Mutating a nanobody against a Romboutsia DUF1659 protein

The starting design is a nanobody modelled against a DUF1659 domain-containing protein from Romboutsia, resting mostly on a helical surface and reaching a nearby strand and loop. The target sequence may be just one domain of the protein.

Target: MSVTEGKNPTSLRMKFDLGKDEITNKTKVKSKTYSNIKPEATSQAIYDVATALEGLQEFPVLEVVKIENTTLA

Starting nanobody: QVQLVESGGGLVQPGGSLRLSCAASGFTLSNYYNYWVRQAPGKGPEWLSHMKPRTGTTKYTDSVKGRFTISRDNAKNTLYLQMNSLKPDDTAVYYCVALYLYDYLALYWGQGTQVTVSS

Predicted complex (target, then binder):
């Protein structure tokens, strides 16, 4: 019995540093996800996209995540 | 078939000027975010300036603001970087980069053009 993999589009999730909440002293964050990336995209290519996107706005990036999705049958 | 080709680099004295060009083929440059990126020896890449699709709104990093100007000629499908008041620290390979981020993501890099600022 063998399993079949169906590779679905990859996503890029970025977490942004919005600064500290003055009352709680905790870092405020916002995440944004970019979908419909070819499943063959390398981690380097995805990181380059994240760097380009970081430059389009003022908040520092805390985290860059490649989200791979595979259907098993 | 997608191509970005930079030109206009060279040797220039401090205080001098250069204009870089980036000719795009196989796609329409104004539908993409357009960037100039440079990489100096032994350093990581520095993303200097970008131009938004359609509107052409621009932004610059602090190190080049006031000295460099990004522009685009849509009829020629060409991006430019006018570099004034050049300093030795501006010595680097300069790259044109195009980003599409609507119904899919695509990122293209040119081959780069060398700029050397030296006495």
């Amino acid at each position: 019995m063998s399993v079949t993999e169906g590779k679905n589009p990859t996503s890029l999730r970025m977490k942004f540093d919005l600064g500290k909440d003055e009352i709680t002293n905790k870092t405020k964050v916002k995440s944004k996800t970019y979908s419909n990336i070819k499943p063959e995209a390398t981690s380097q290519a995805i990181y380059d996209v994240a760097t380009a996107l970081e430059g389009l706005q003022e908040f520092p990036v805390l985290e860059v995540v490649k989200i791979e999705n595979t259907t098993l049958a | 078939q997608v191509q970005l080709v930079e030109s206009g680099g060279g040797l220039v004295q401090p205080g001098g000027s250069l204009r870089l060009s980036c000719a795009a083929s196989g796609f329409t440059l104004s539908n993409y975010y357009n960037y100039w990126v440079r990489q100096a020896p032994g350093k990581g890449p520095e993303w200097l300036s970008h131009m938004k699709p359609r509107t052409g709104t621009t932004k610059y990093t602090d190190s080049v603001k006031g000295r460099f100007t990004i522009s685009r000629d849509n009829a020629k499908n060409t991006l430019y970087l006018q570099m004034n008041s050049l300093k030795p620290d501006d010595t680097a390979v300069y790259y044109c980069v195009a980003l599409y981020l609507y119904d899919y993501l695509a990122l293209y890099w040119g081959q780069g053009t060398q700029v050397t600022v030296s006495s």

Residues are numbered sequentially along each chain, not by an antibody scheme. The binder's Tyr33 and Tyr35 (CDR1) and His50 (CDR2) gather around target Leu56. Tyr35 also touches target Ala52 and hydrogen-bonds to its backbone, while framework Trp47 lies against target Thr51 and Ala52. CDR3 supplies Leu99, Leu101, Leu105 and Leu107, which together cover target Tyr34, Ile37, Asp48, Val49 and Leu53.

Every structure and effect here is computed, with no experimental confirmation. Each round mutates the binder and compares the result with the working design, the best so far.

1. Does L99M tend to improve or spoil predicted binding? It tends to spoil it. In CDR3, Leu99 rests against the target's helical Leu53. Methionine is also hydrophobic, but it is unbranched and more flexible, and may fill that space less snugly. The variant has no reliable placement, so its contacts are unknown. Leu99 stays.

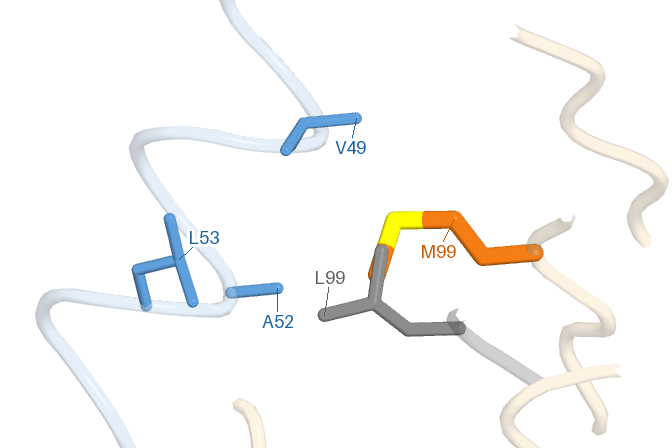
L99M near target Val49, Ala52 and Leu53, with the old side chain gray, the new one orange and target residues blue. These views use one predicted model apiece and draw its polar contacts as dashes; the discussion ignores those that don't recur across predictions.

2. What is the predicted binding consequence of L99F? Decline. A broad, rigid ring replaces the leucine that meets target Leu53, and the model cannot settle on a pose. The ring may be too bulky for this spot. The mutation is dropped.

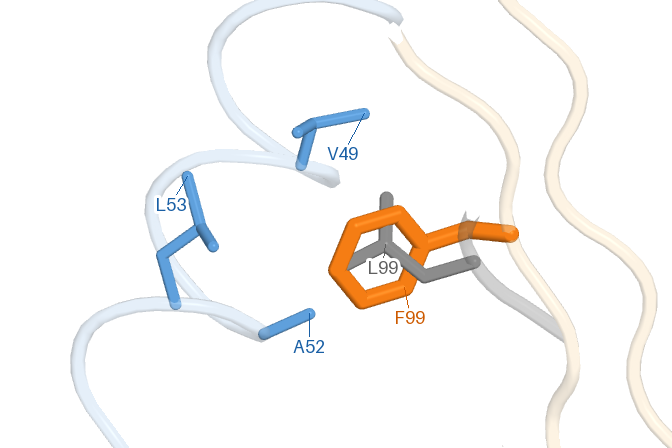
L99F beside target Val49, Ala52 and Leu53.

3. Is S30G/L107A expected to keep, gain or lose binding? It is likely to lose binding. Ser30 in CDR1 has no stable contact, whereas Leu107 in CDR3 covers target Asp48 and Val49. Alanine offers far less surface, and glycine may loosen CDR1. With two changes and no dependable pose, neither can be singled out, and both are discarded.

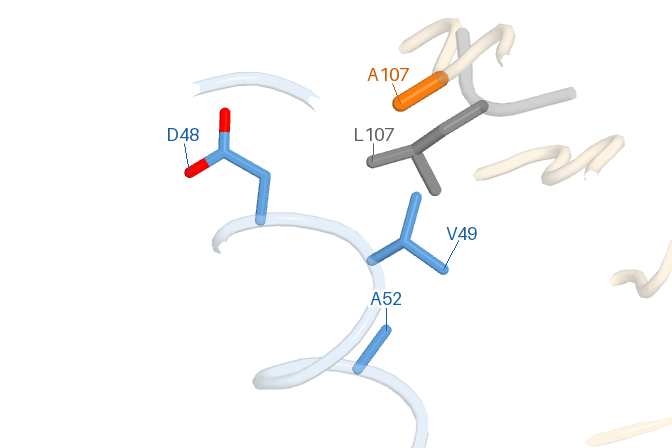
L107A with target Asp48, Val49 and Ala52.

4. Would you expect Y33L to loosen the binder's hold? Yes, the predicted hold loosens. Tyr33 in CDR1 lies against target Leu56. Leucine keeps hydrophobic character but gives up the flat ring and its hydroxyl. Either might matter, and the uncertain placement cannot tell us which. Tyr33 remains.

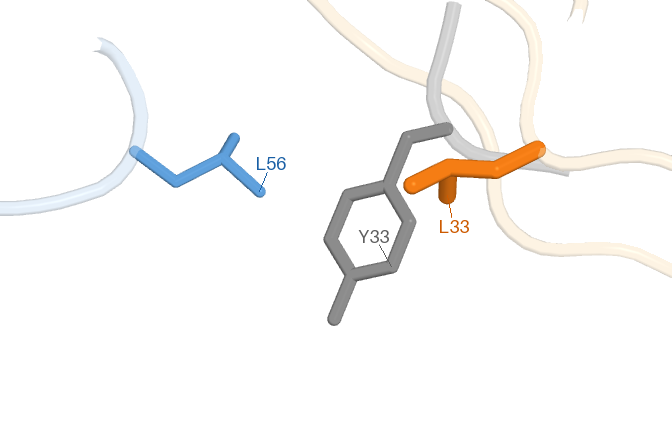
Y33L next to target Leu56.

5. What verdict would you give L105N? Unfavourable; predicted binding goes down. Leu105 in CDR3 sits between target Ile37 and Val49, where a loop meets the helical surface. No trustworthy pose emerges, but those side chains offer an amide no hydrogen-bond partners, so burying asparagine would plausibly be costly. It is not kept.

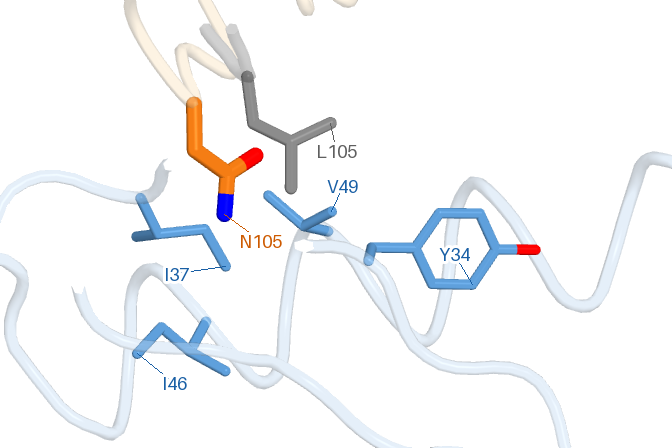
L105N laid onto the earlier pose, among target Tyr34, Ile37, Ile46 and Val49.

6. If we swap in Y33I/L101G, does the binder hold on any differently? Yes, it is predicted to lose hold. The ring against target Leu56 goes, as does the CDR3 side chain that touches target Tyr34 and Leu53. Glycine could leave a gap and make the loop floppier. The variant cannot be placed with confidence, and either change could be responsible. The starting design stands.

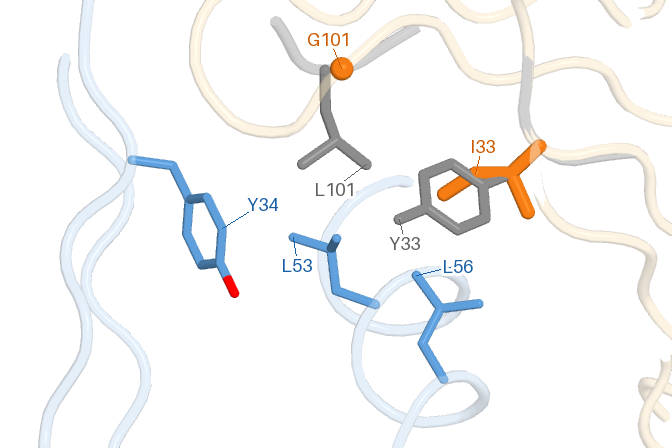
Y33I/L101G laid onto the earlier pose, with target Tyr34, Leu53 and Leu56.

7. Does D103Y/L105V tend to improve or spoil predicted binding? It tends to improve it. In CDR3, Asp103 only grazes target Asn36, while Tyr103 makes a backbone hydrogen bond with it. Val105 retains leucine's contacts with target Ile37 and Val49, and the binder's Trp109 now reaches target Asp48. A smaller hydrophobic residue and one less charge may let the loop seat better, though the two effects cannot be separated. This becomes the working design.

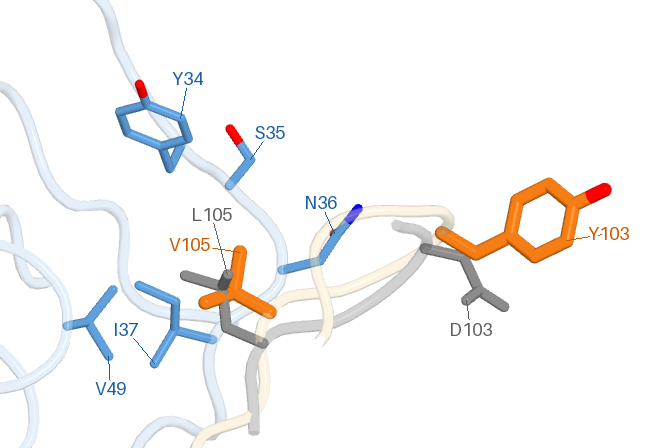
D103Y/L105V with target Tyr34, Ser35, Asn36, Ile37 and Val49.

8. What verdict describes the predicted effect of L99I on binding? Decline, and a large one. Isoleucine matches the size of the leucine against target Leu53, but branches closer to the backbone. That shape may fit poorly among its present neighbours, although there is no reliable pose to check. Leu99 is retained.

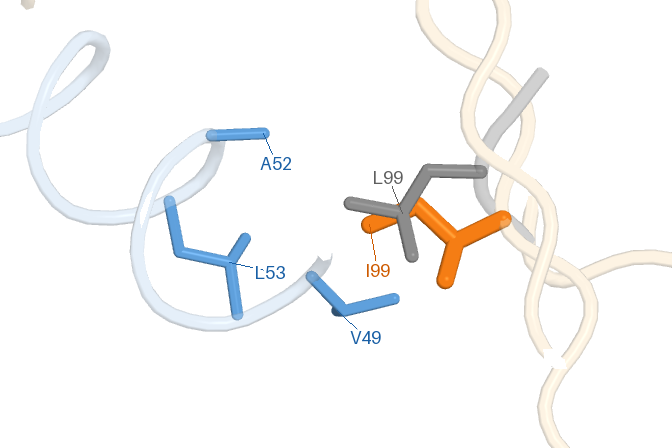
L99I beside target Val49, Ala52 and Leu53.

9. Should L99I/L101V keep, gain or lose binding? It is predicted to lose binding. Both leucines touch target Leu53 in the working design, and both replacements branch near the backbone. The setback is milder than with L99I alone, hinting that Val101 offsets some of it, but the placement is too uncertain to show how. The pair is set aside.

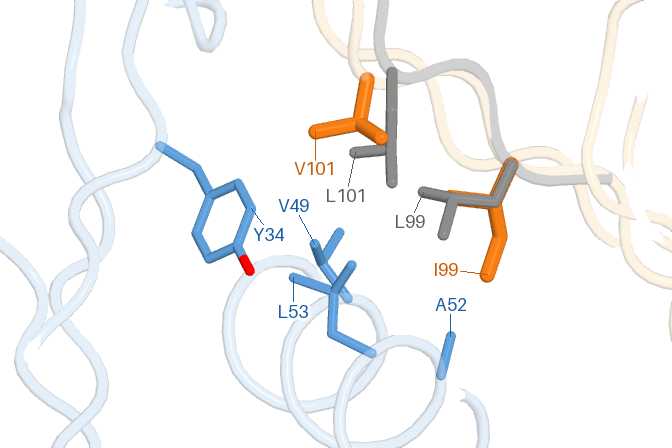
L99I/L101V laid onto the earlier pose, near target Tyr34, Val49, Ala52 and Leu53.

10. Would you expect L101H to loosen the hold? Yes, and the predicted loss is large. Histidine puts a polar ring where leucine meets target Leu53, and no convincing pose results. Its nitrogens would probably lack partners on this nonpolar surface. The working design is unchanged.

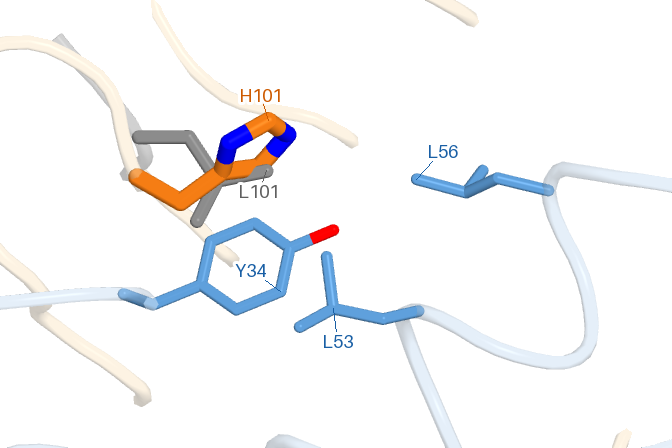
L101H laid onto the earlier pose, with target Tyr34, Leu53 and Leu56.

11. What is the verdict on A106P? Strongly unfavourable; predicted binding drops sharply. Ala106 in CDR3 has no lasting target contact, so lost packing at this position does not explain the result, and the variant's pose is unresolved. Proline restricts the backbone and removes an amide hydrogen, which might displace the binder's neighbouring Val105 and Leu107. Ala106 stays.

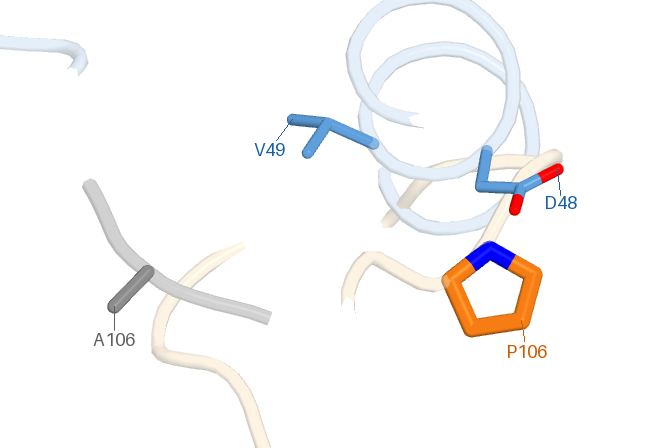
A106P laid onto the earlier pose, near target Asp48 and Val49.

12. If we swap L99F into the present working design, does the hold change? Yes, it is predicted to weaken greatly. As in round 2, replacing the leucine against target Leu53 with a ring leaves no credible pose. The changes at binder positions 103 and 105 have apparently made no room for it. It is dropped again.

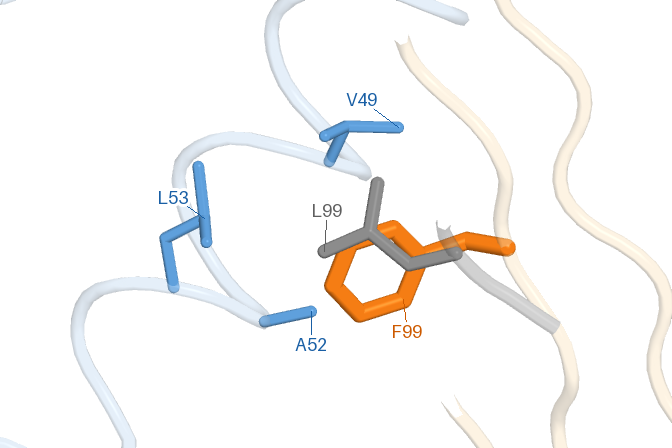
L99F with target Val49, Ala52 and Leu53.

13. Does Y35P/L101V tend to improve or spoil predicted binding? It tends to improve it. The binder shifts on the target. Pro35 keeps contact with target Leu56 but gives up tyrosine's packing and hydrogen bond at target Ala52. Val101 reaches target Tyr34 and Val49 as well as Leu53, which alone met the leucine. The binder's Trp47 moves from target Thr51 to Gly55 and Leu56, and its Leu99 gains target Ala52. Meanwhile, its Leu107 leaves target Val49 and its Trp109 leaves target Asp48. Two smaller side chains may allow a closer fit, but neither earns the credit alone. Both are carried forward.

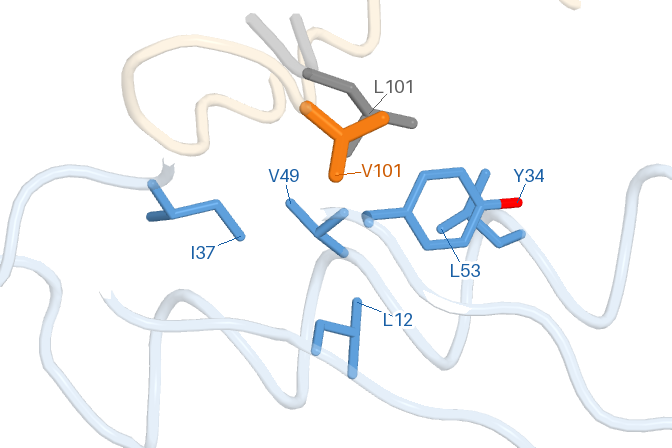
L101V with the old binder laid onto the new pose, among target Leu12, Tyr34, Ile37, Val49 and Leu53.

14. What does V105T do to predicted binding? Decline, and steeply. Val105 now nestles among target Ile37, Ala45, Ile46 and Val49. Threonine has nearly the same shape, with a hydroxyl replacing one methyl, yet yields no dependable pose. Together with L105N, this suggests that the pocket resists polar groups. Val105 is kept.

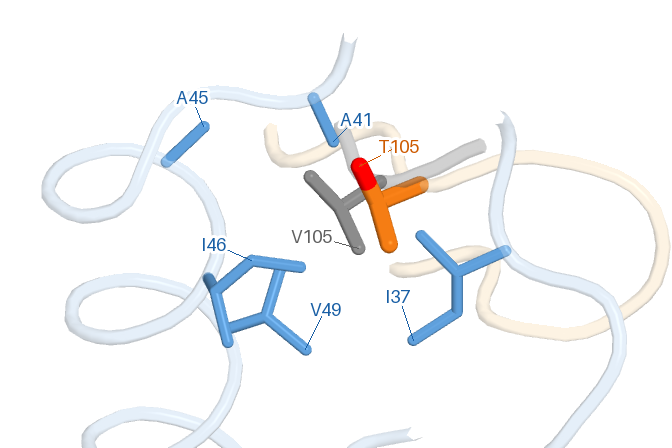
V105T among target Ile37, Ala41, Ala45, Ile46 and Val49.

15. Is L99Y expected to keep, gain or lose binding? It is likely to lose a great deal. Leu99 now contacts target Val49, Ala52 and Leu53. Tyrosine brings both bulk and a hydroxyl to that nonpolar patch and, like phenylalanine, leaves the placement uncertain. A ring seems to fit poorly in either pose, and the mutation is discarded.

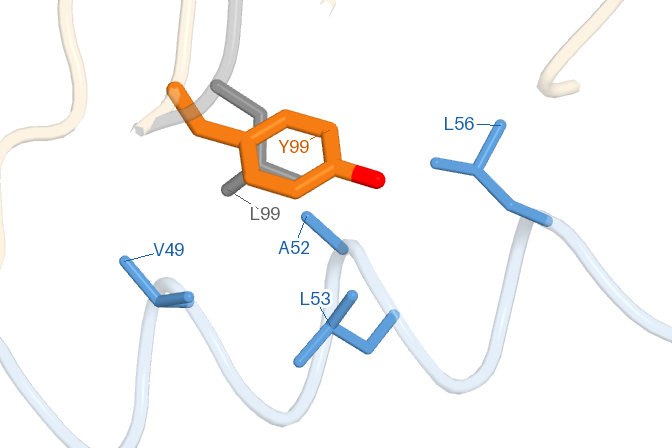
L99Y near target Val49, Ala52, Leu53 and Leu56.

16. Would you expect V105F to loosen the hold? Yes, it loosens in the prediction. Phe105 keeps target Ile37 and Val49, but trades Ala45 and Ile46 for the strand residues Leu12 and Tyr34. The binder's Leu107 regains target Val49, while its Val101 loses that contact. Its Tyr103 also loses a backbone-to-backbone hydrogen bond, which in the working design joins it to target Lys38. The ring seems to find room only by disturbing the loop. Val105 stays.

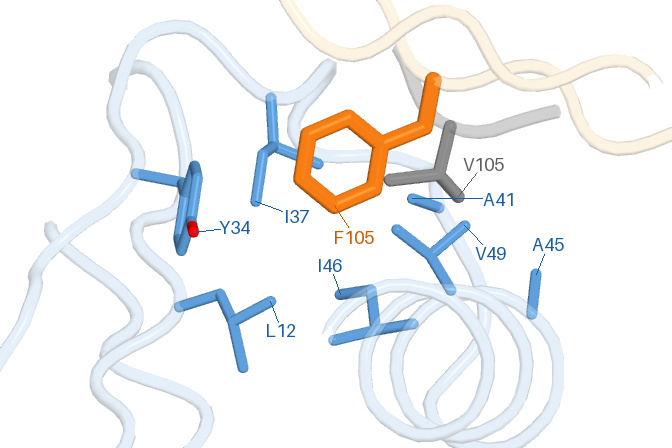
V105F with target Leu12, Tyr34, Ile37, Ala45, Ile46 and Val49.

17. What verdict would you give L99I on the current working design? Favourable; predicted binding goes up. Ile99 keeps target Ala52 and Leu53 and exchanges Val49 for Leu56, while the binder's Tyr33 gains target Leu53. This mutation lowered predicted binding in rounds 8 and 9. The variant in round 9 differs from this one only in having Tyr35, so Pro35 appears to be what makes this combination fit, perhaps by freeing space. Ile99 joins the working design.

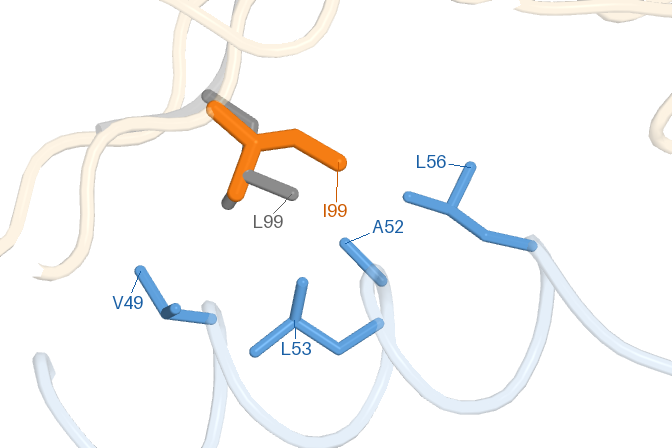
L99I against target Val49, Ala52, Leu53 and Leu56.

18. If we swap in Y33F/V101L, does the binder hold on differently? Yes, its predicted hold is much weaker. Phe33 keeps target Leu56 but loses Leu53. Leu101 keeps target Tyr34 and Val49 but exchanges Leu53 for Ile37. The binder's Ile99 also loses target Leu53 and Leu56, and its Val105 loses target Ile37. The longer leucine may push its neighbours off the surface, though the missing hydroxyl at position 33 could also contribute. Neither change is kept.

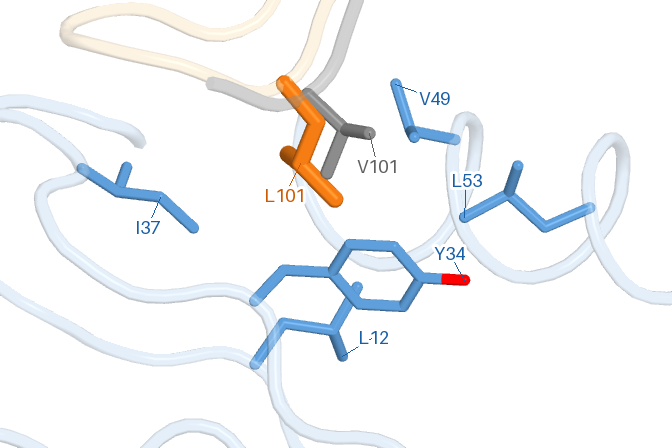
V101L with target Leu12, Tyr34, Ile37, Val49 and Leu53.

The best design overall comes from round 17 and carries Y35P/L99I/L101V/D103Y/L105V. It is predicted to bind far better than the start, with moderate confidence in the modelled interface.

Final nanobody: QVQLVESGGGLVQPGGSLRLSCAASGFTLSNYYNPWVRQAPGKGPEWLSHMKPRTGTTKYTDSVKGRFTISRDNAKNTLYLQMNSLKPDDTAVYYCVAIYVYYYVALYWGQGTQVTVSS

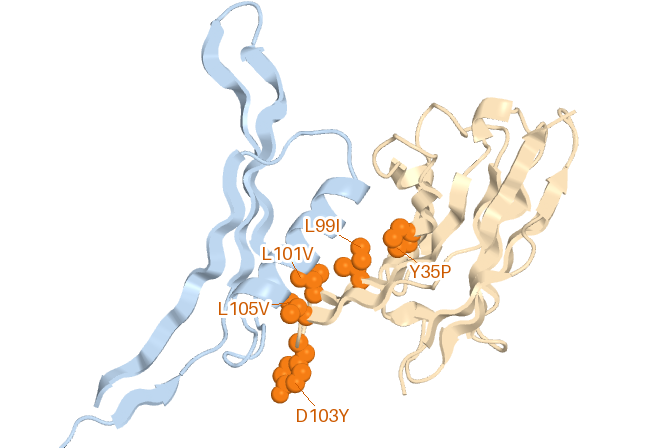
The whole final complex, with the target pale blue, the binder pale orange and the side chains that differ from the start as orange spheres.

The predictions favour a binder that covers the target's hydrophobic surface from Ile37 and Val49 to Leu56 with compact, nonpolar CDR3 side chains. Valine at binder position 105 fills the pocket of target Ile37, Ala45, Ile46 and Val49. Valine at 101 bridges target Tyr34, Val49 and Leu53. Isoleucine at 99 spans target Ala52, Leu53 and Leu56, but is favoured only with Pro35 and Val101 in place.

Around this core, the binder's Tyr33, Pro35, Trp47 and His50 enclose target Leu56, its Leu107 covers target Asp48 and Ala52, and its Tyr103 pairs backbone to backbone with target Lys38. Every variant replacing Tyr33 or Leu107 fares worse, though most carry a second mutation.

The predictions disfavour polar side chains at binder positions 101 and 105, aromatic rings at 99 and 105, methionine at 99 and proline at 106. They favour a close nonpolar fit over added bulk, with each side chain suited to its neighbours and to the pose they share.